Mutating a minibinder against an ACT domain-containing protein

The target was an ACT domain-containing protein from the Terrabacteria group.

Target sequence: MLIKQLSVFIENKEGRLKDVTQVLRKHNINIASFSLADTAEYGMLRMIVSDPDKGRQVLKEEGFSVKLTDVIAVKISQQPGTLNEVLNIIFEAGLSIEYMYTLATTGRDTSIIMKASDLNCALEELKRNGYEVCSAKEAYEINNIANK

Starting binder sequence: MTLAEFFRSPEFRRDFDRDYAEFRRLFPSVDERIARSIVTNFDGNRALARLLGEPDDDVVQQFLLIFRLLQ

Here is the predicted structure of the unmutated complex.
Amino acid sequence: MLIKQLSVFIENKEGRLKDVTQVLRKHNINIASFSLADTAEYGMLRMIVSDPDKGRQVLKEEGFSVKLTDVIAVKISQQPGTLNEVLNIIFEAGLSIEYMYTLATTGRDTSIIMKASDLNCALEELKRNGYEVCSAKEAYEINNIANK
Amino acid sequence: MTLAEFFRSPEFRRDFDRDYAEFRRLFPSVDERIARSIVTNFDGNRALARLLGEPDDDVVQQFLLIFRLLQ
């Protein structure tokens, strides 16, 4: 199942990163995970939040350039090499990964956000190899608790 | 300062070059685009924590987890 990432373009407004978190907090939208990305001409804040549709709406109303991006969240065990196994499955299927970052950890598992060249194909290949992905509900309800 | 100006700053570029070189030394077989993504995410999220006045302990722990998972 594909989940929705908030993608917020922050190119023309100094200090706007703090404003993004304040707007989301004001509207009771929790941030489960975020990733700061560099593009050639501007920065992008990528976020998994508790209500992506509402988050896009309220940020757009505050003047931010924002969109929803489809991604997958792969559940992997916290054993050495498990991420490398996932990457190999995707590469052997002829796919590439544009970016990845940690979503959260739950018990002995962690979830990794991935944007692949073909998300539906990546999803099917991962499932065929015994990996699970987060549902949208699971992803949006995850508490971002540090793995100790 | 805009986020784009931050990513072009000498400070960020110096940190990224150092951290990327170290990452490539530790994980030479990881695809170059993935390696750049991991290091950019780490350096960027630490910078974000600093801008928000928050400690970066969770960012460091997430980065160490990625190292373990890539072995």
């Amino acid at each position: 199942m594909l989940i929705k990432q908030l993608s917020v373009f922050i190119e023309n407004k100094e200090g706007r990163l703090k404003d993004v978190t304040q707007v989301l907090r004001k509207h009771n939208i929790n941030i489960a995970s975020f990733s700061l990305a560099d593009t050639a001409e501007y920065g992008m804040l990528r976020m998994i939040v508790s209500d992506p549709d509402k988050g896009r709406q309220v940020l757009k109303e505050e003047g931010f350039s924002v969109k929803l991006t489809d991604v997958i969240a792969v559940k992997i065990s916290q054993q050495p090499g498990t991420l490398n196994e996932v990457l190999n499955i995707i590469f052997e299927a002829g796919l590439s990964i544009e970016y990845m970052y940690t979503l959260a950890t739950t018990g002995r598992d962690t979830s990794i956000i991935m944007k692949a060249s073909d998300l539906n194909c990546a999803l099917e290949e991962l499932k065929r190899n015994g990996y699970e992905v987060c549902s949208a509900k699971e992803a949006y309800e995850i508490n971002n608790i540090a793995n100790k | 300062m805009t986020l784009a100006e931050f990513f072009r700053s000498p400070e960020f570029r110096r940190d990224f070059d150092r951290d990327y070189a170290e990452f490539r030394r530790l994980f030479p077989s990881v695809d170059e685009r993935i390696a750049r993504s991991i290091v950019t995410n780490f350096d960027g999220n630490r910078a974000l924590a600093r801008l928000l006045g928050e400690p970066d302990d969770d960012v460091v722990q997430q980065f160490l987890l990625i190292f373990r998972l890539l072995q």

Every structure and every effect on binding described here came from computation, not from experiment.

Trial 1 introduced A4G, R33E, L48Q and Q71R into the starting binder, the initial template, and predicted affinity afterwards stood below the template's. Neither design could be placed reliably on the target, so no contacts explained the difference. Glycine in helix 1 and a polar replacement for leucine in helix 3 may have made the binder's fold less stable.

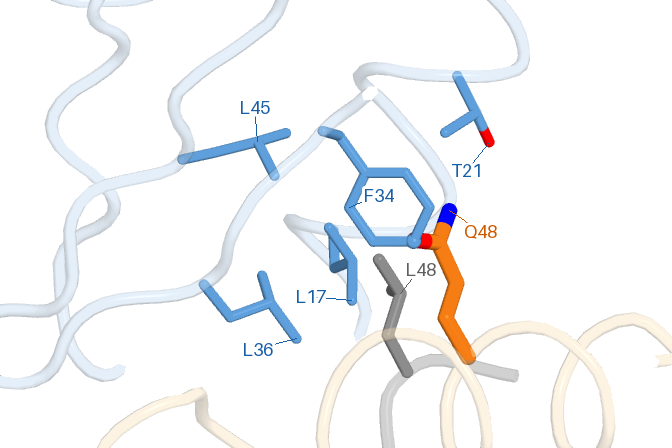
Binder mutation L48Q is shown near target L17, F34 and L36, with the old side chain gray, the new one orange and target residues blue. These views use one predicted model apiece and draw its polar contacts as dashes; only those that persist from model to model count as bonds in the text.

In trial 2, the R33K and I34V variant won against the template on predicted affinity. The binder now adopted a definite position, with V34 in helix 3 resting against target L87, I97 and M100, while binder K33 only grazed target I97. Valine plausibly suited this hydrophobic patch, although there were no earlier contacts to compare and the two mutations were not separated. Both entered the template.

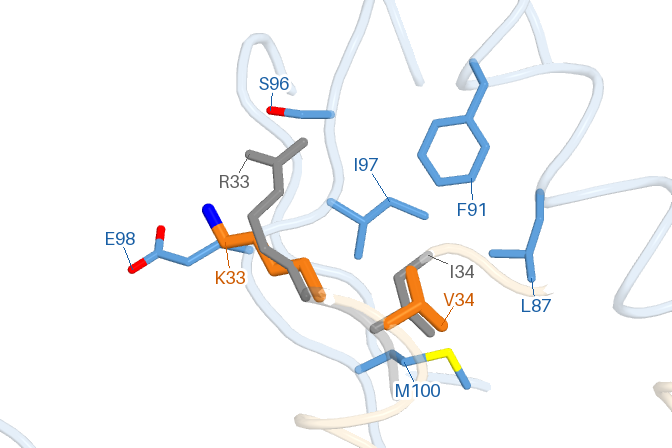
Binder mutations I34V and R33K are shown with target L87, F91, I97 and M100.

With K33V and Q71I in trial 3, affinity was expected to decrease. Binder K33 had only brushed target I97, as the terminal Q71 had target P80 and G81, yet the variant had no dependable binding mode. Such marginal contacts did little to explain the loss.

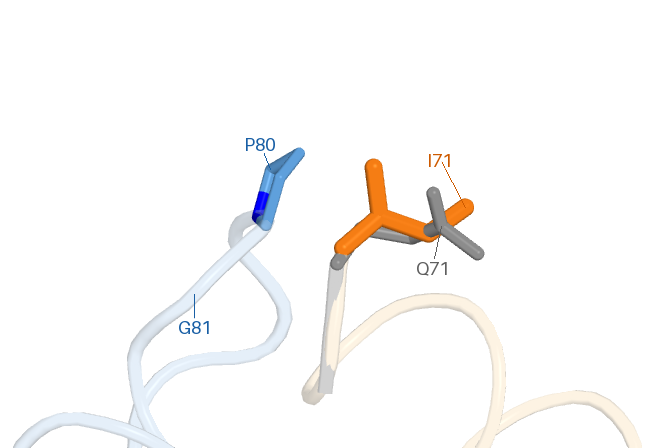
Binder mutation Q71I is shown with target P80 and G81.

Once L52I, R68E and L70Y were made in trial 4, the modelled interaction was severely undermined. In the template, binder L52 lay against target K18. In helix 4, R68 hydrogen-bonded to target Q78 and leaned on P80, while binder L70 met target L83. The variant could not be positioned with confidence. Charge reversal, a bulky aromatic ring or a beta-branched residue within a helix could each have contributed.

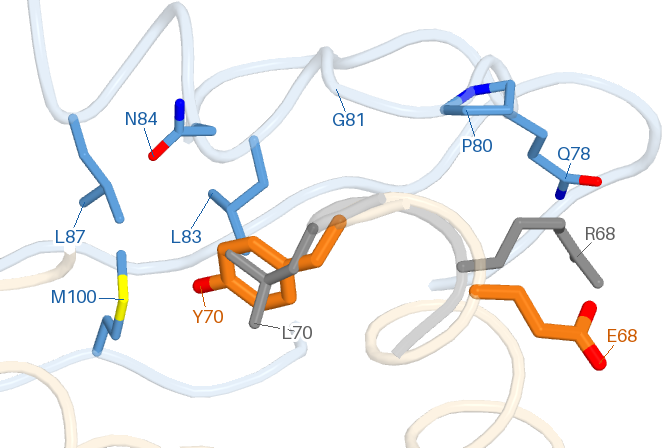
Binder mutations L70Y and R68E are shown with target Q78, P80, L83 and N84.

Relative to the template, L51H, L69Y and Q71N in trial 5 greatly weakened the predicted association. Binder L51 and Q71 had been peripheral, but L69 in helix 4 nestled among target I76, Q78 and L83 and formed main-chain hydrogen bonds with target G81, T82 and L83. No convincing complex remained. Tyrosine may have been too large to fit while keeping those backbones aligned.

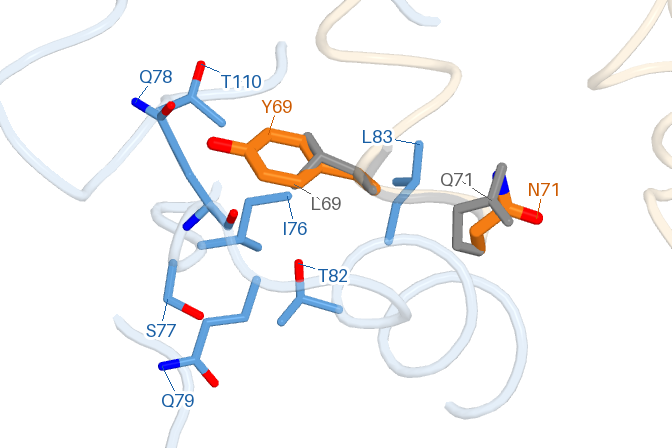
Binder mutations L69Y and Q71N, superimposed on the earlier design's pose, are shown with target I76, Q78, L83 and T110.

Predicted affinity after N45S and L69R in trial 6 stood far below that of the template, and the binder's placement became uncertain. Arginine brought a charge to the largely nonpolar site that binder L69 had filled. In helix 3, N45 had hydrogen-bonded to the backbone of target F34 and L36, a span that the shorter serine might not cover. Either change could have accounted for the result.

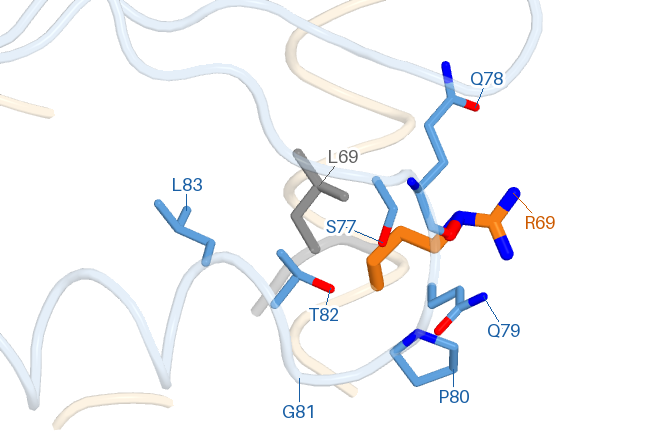
Binder mutation L69R is shown with target Q78, G81, T82 and L83.

In trial 7, the L3A, D31L, K33Q and L51Y variant lost to the template on predicted affinity. Binder L3 in helix 1 had sat against target I10, L17, L36 and G43, and the binder's loop residue D31 against target F91; the other two positions made only glancing contact. The variant gave no trustworthy arrangement, but alanine may have left the hydrophobic site around binder position 3 underfilled.

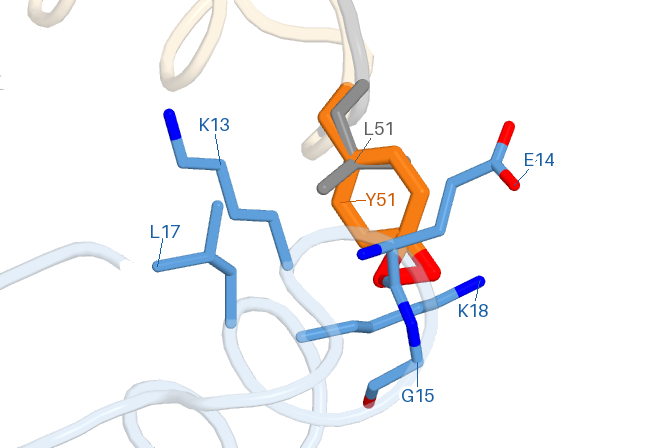
Binder mutation L51Y is shown with target E14, L17 and K18.

Following E54D and D58N in trial 8, affinity was predicted to decrease. Neither binder position, one in a loop and the other in helix 4, held a lasting contact with the target before or after. The interface therefore offered no explanation, though the binder's local conformation or charge may have mattered.

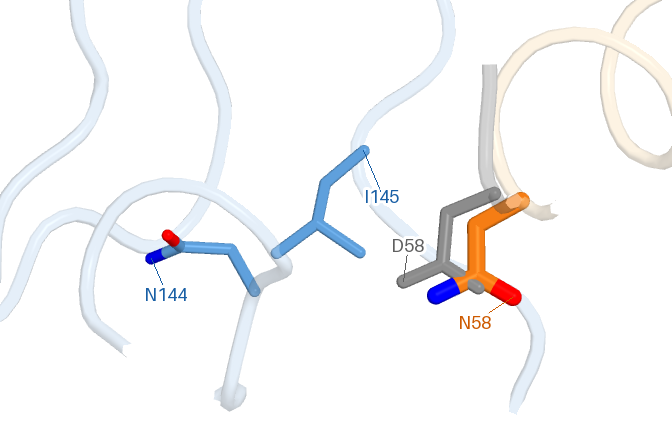
Binder mutation D58N is shown with target N144 and I145.

Once F7R, I38M and L70H were made in trial 9, the computed interaction was badly undermined. Binder F7 in helix 1 had covered the target strand at L36, A37 and D38, while binder I38 met target M100 and binder L70 met target L83. With all three altered, no reliable complex emerged. Exchanging two hydrophobic side chains for charged or polar ones was a likely cause.

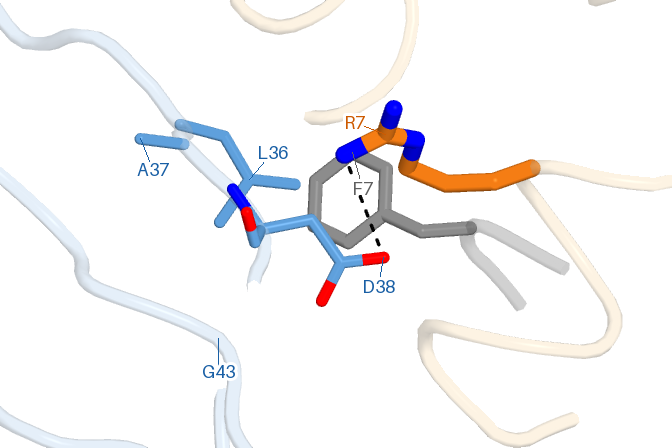
Binder mutation F7R is shown with target L36, A37 and D38.

Relative to the template, L3I, N41V, Q62M and L65D in trial 10 weakened the predicted association. Binder I3 kept the leucine's partners. However, N41V gave up a hydrogen bond to target S35 for contact with Y101, and Q62M stayed against target T102 without its hydrogen bond. L65D exchanged packing against target Q78 and T110 for a hydrogen bond to T105. Nearby, binder L69 gained target T110 and binder I66 lost target L83. The new contacts apparently did not repay those surrendered.

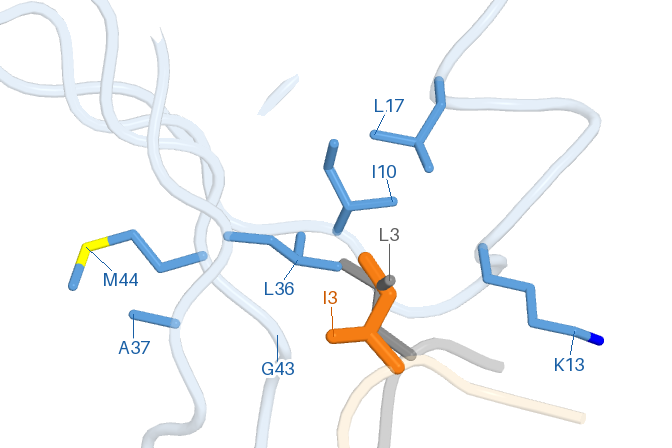
Binder mutation L3I is shown with target I10, L17, L36 and G43.

Predicted affinity after T40Q, A47F and D58E in trial 11 stood above that of the template. In helix 3, Q40 extended a faint contact with target L36 to A37 and D38, and binder F47 skimmed target L17 and L36, which alanine had not steadily reached. Binder position 58 stayed out of contact. Firmer gains appeared at the binder's N terminus, where T2 hydrogen-bonded to target N12 and met E14, and binder A4 settled against target N12. The benefit may thus have been partly indirect. All three mutations were kept.

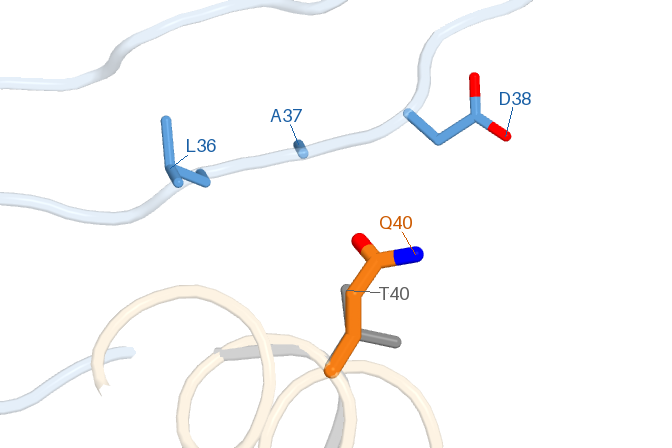
Binder mutation T40Q is shown with target L36, A37 and D38.

In trial 12, the L3V and R68Y variant won on predicted affinity and became the template. Although smaller than leucine, binder V3 retained target I10, L36 and G43 and added L17. Binder Y68 lay along target Q79 and P80, whereas arginine had touched P80 and made a main-chain hydrogen bond with G81. Aromatic rings often stack well on proline, which may have helped offset losses that included the hydrogen bond from binder Q62 to target T102. Binder V34 and L69 also gained target F91 and T110, respectively.

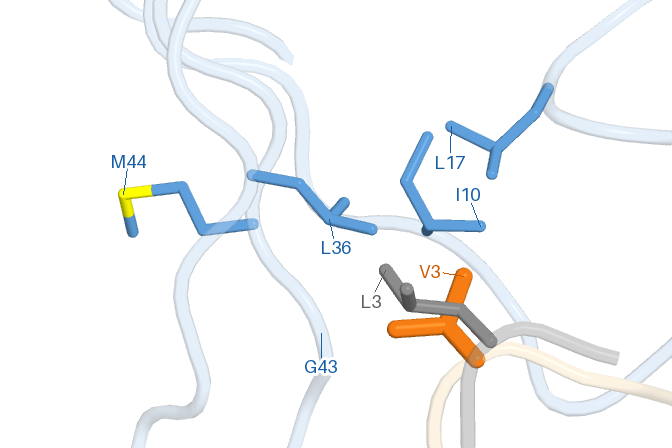
Binder mutation L3V is shown with target I10, L17, L36 and G43.

With L70M and Q71V in trial 13, affinity was expected to fall sharply. Binder M70 still met target L83 and N84 and reached L87, but the leucine's backbone hydrogen bond to N84 was gone. Binder V71 only brushed target P80 and G81, where glutamine had rested firmly on P80. Binder D31 and V34 both lost target F91, suggesting that the altered C terminus had disturbed neighbouring packing.

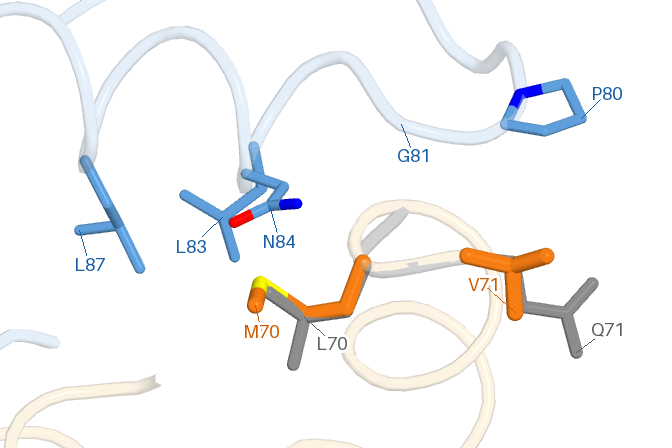
Binder mutations L70M and Q71V are shown with target P80, L83, N84 and L87.

Once T2N, A4N and F7R were made in trial 14, the modelled interaction was heavily undermined. Binder T2 had hydrogen-bonded to target N12 and lain along N12, K13 and E14; asparagine merely grazed the latter two. Binder position 4 slipped from target N12 to a faint contact with E11. Binder R7 left the strand that phenylalanine had covered and only skimmed target T39 and A40. The whole N-terminal region appeared to have loosened.

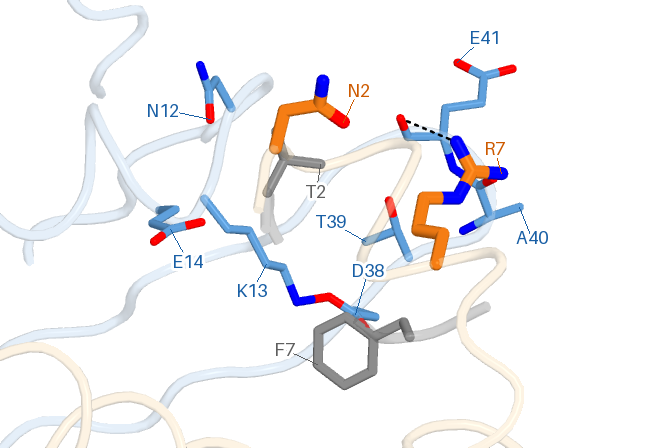
Binder mutations F7R and T2N are shown with target N12, K13, E14, T39 and A40.

Relative to the template, S29G, S37N and L48A in trial 15 strengthened the predicted association. Binder loop position 29 remained away from the target, and N37 preserved the serine's contact with target Y99 and hydrogen bond to the M100 backbone. Binder A48 met target F34 and L36, where leucine had met L17 and F34. The smaller residue may have let the helices settle differently: binder Q62 and I66 regained target T102, although binder V3 and V34 lost some packing and binder E5 approached the like-charged target E14. All three mutations were carried forward.

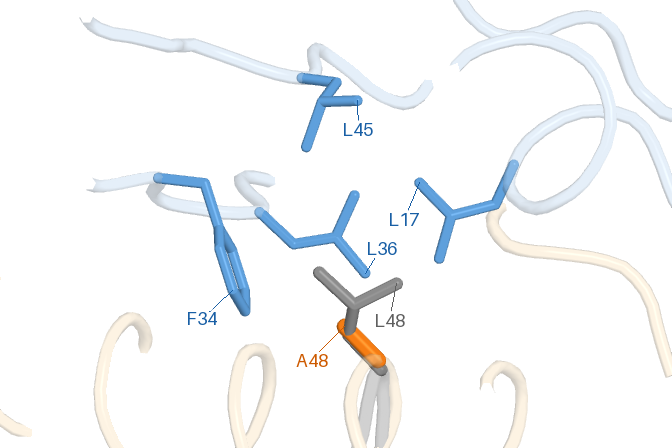
Binder mutation L48A is shown with target L17, F34 and L36.

Predicted affinity after F23L and E54L in trial 16 stood about level with that of the template, which was left unchanged. Binder position 23 in helix 2 had no persistent target contact with either side chain, and position 54 gained only a light touch on target K148. Small gains and losses elsewhere seemed to cancel.

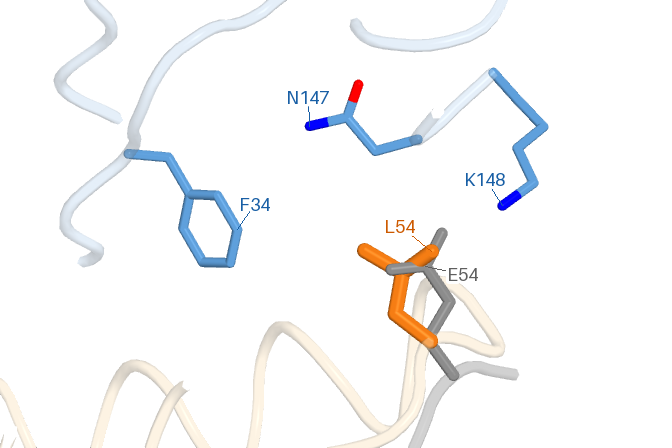
Binder mutation E54L is shown with target F34, N147 and K148.

In trial 17, the V34F, N45L, L52Q and L70S variant lost to the template on predicted affinity by a wide margin. Binder V34 had met target I97, binder L52 target K18 and T21, and binder L70 target L83 and N84. Leucine could not reproduce the side-chain hydrogen bonds from binder N45 to the target backbone. With so many contacts altered and no secure placement, blame could not be assigned to one mutation.

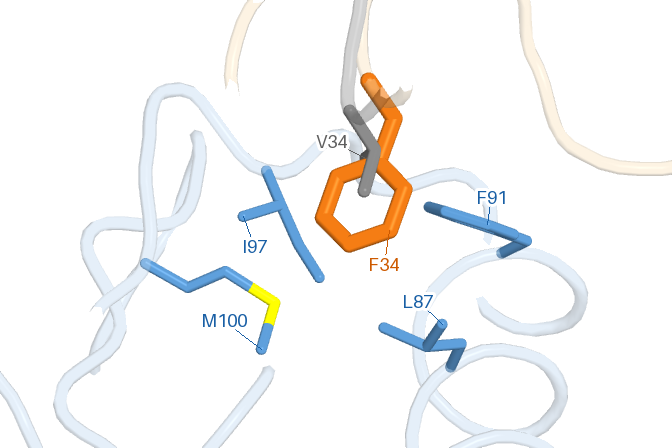
Binder mutation V34F is shown with target L87, F91, I97 and M100.

Following E5F, V34E and F47L in trial 18, affinity was predicted to drop steeply, and the binding mode was no longer well defined. E5F removed a like charge near target E14, and binder F47 had only grazed target L36. V34E was the likeliest culprit, since it replaced the valine against target I97 with a carboxylate, which is costly to bury in a hydrophobic patch.

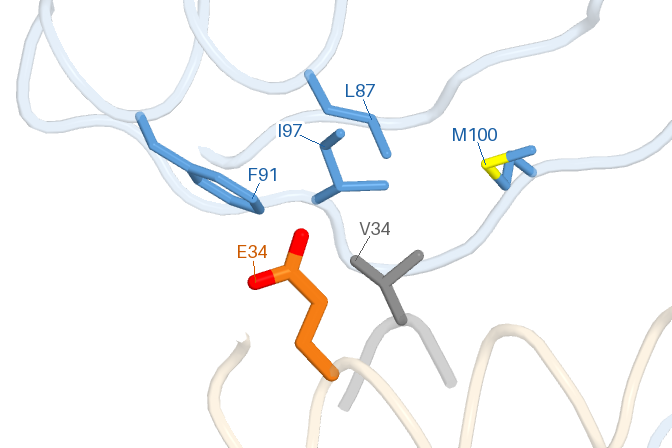
Binder mutation V34E, superimposed on the earlier design's pose, is shown with target L87, F91, I97 and M100.

Once A4V, F27L, R46K and P55S were made in trial 19, the modelled interaction was strengthened. Binder V4 kept the alanine's contact with target N12 and also reached Y42, a plausible gain in nonpolar packing. The other three positions had no sustained target contact before or after, but could have acted through the fold. Binder L70 gained a backbone hydrogen bond to target N84, and binder E5 drew away from target E14, while a contact with target I97 and a hydrogen bond to target T102 were lost. All four mutations were kept.

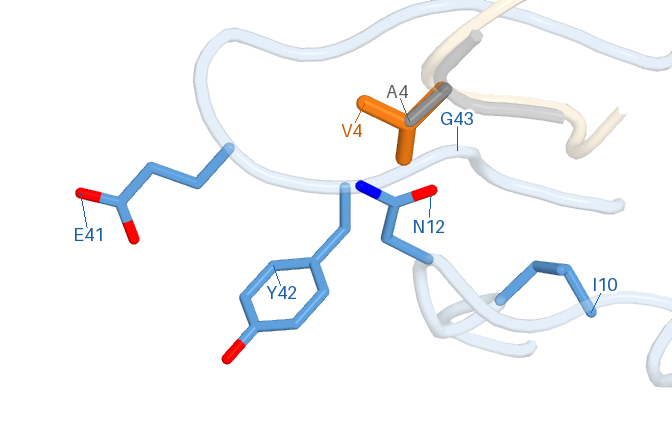
Binder mutation A4V is shown with target I10, N12 and Y42.

The trial 19 variant was the best design overall, with a confidently modelled interface and predicted binding far better than at the start. It combined L3V, A4V, F27L, S29G, R33K, I34V, S37N, T40Q, R46K, A47F, L48A, P55S, D58E and R68Y.

Final binder sequence: MTVVEFFRSPEFRRDFDRDYAEFRRLLPGVDEKVARNIVQNFDGNKFAARLLGESDDEVVQQFLLIFYLLQ

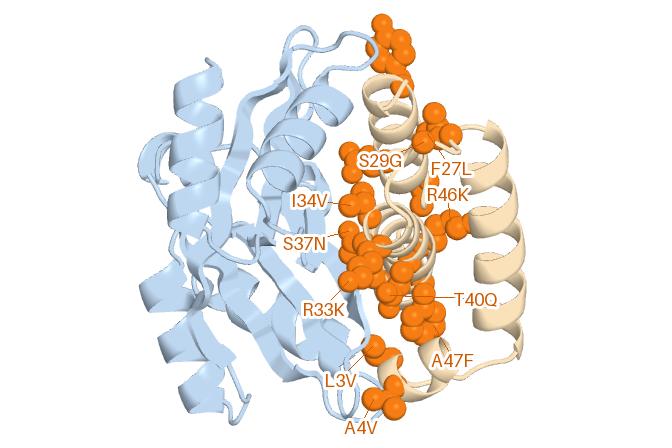
The final complex is shown with the target pale blue, the binder pale orange and the side chains that differ from the start as orange spheres.

The predictions favored a binder that combined closely fitted hydrophobic side chains with hydrogen bonds to the target backbone, although preferences at single positions remained inferences because no mutation was tried alone. At the binder's N terminus, they favored threonine at 2 along target N12 to E14, valines at 3 and 4 against target I10, L36 and Y42, and phenylalanine at 7 over target L36 to D38. In helix 3, asparagines at 37, 41 and 45 supplied hydrogen bonds to the target's M100 backbone, S35, and F34 and L36 backbone, respectively. Around them, small nonpolar residues suited binder positions 34 and 48, with isoleucine at 38 and leucines at 51 and 52. In helix 4, the favored set was glutamine at 62, leucine at 65, tyrosine at 68 against target P80, and leucines at 69 and 70 around target L83.

The predictions disfavored variants that put charge at binder positions 7, 34, 65 or 69, placed an aromatic ring at 34, or removed the hydrogen-bonding amides at 41 and 45. Above all, they favored leaving binder L69 and L70 intact, since every variant that replaced either was predicted to bind far more weakly.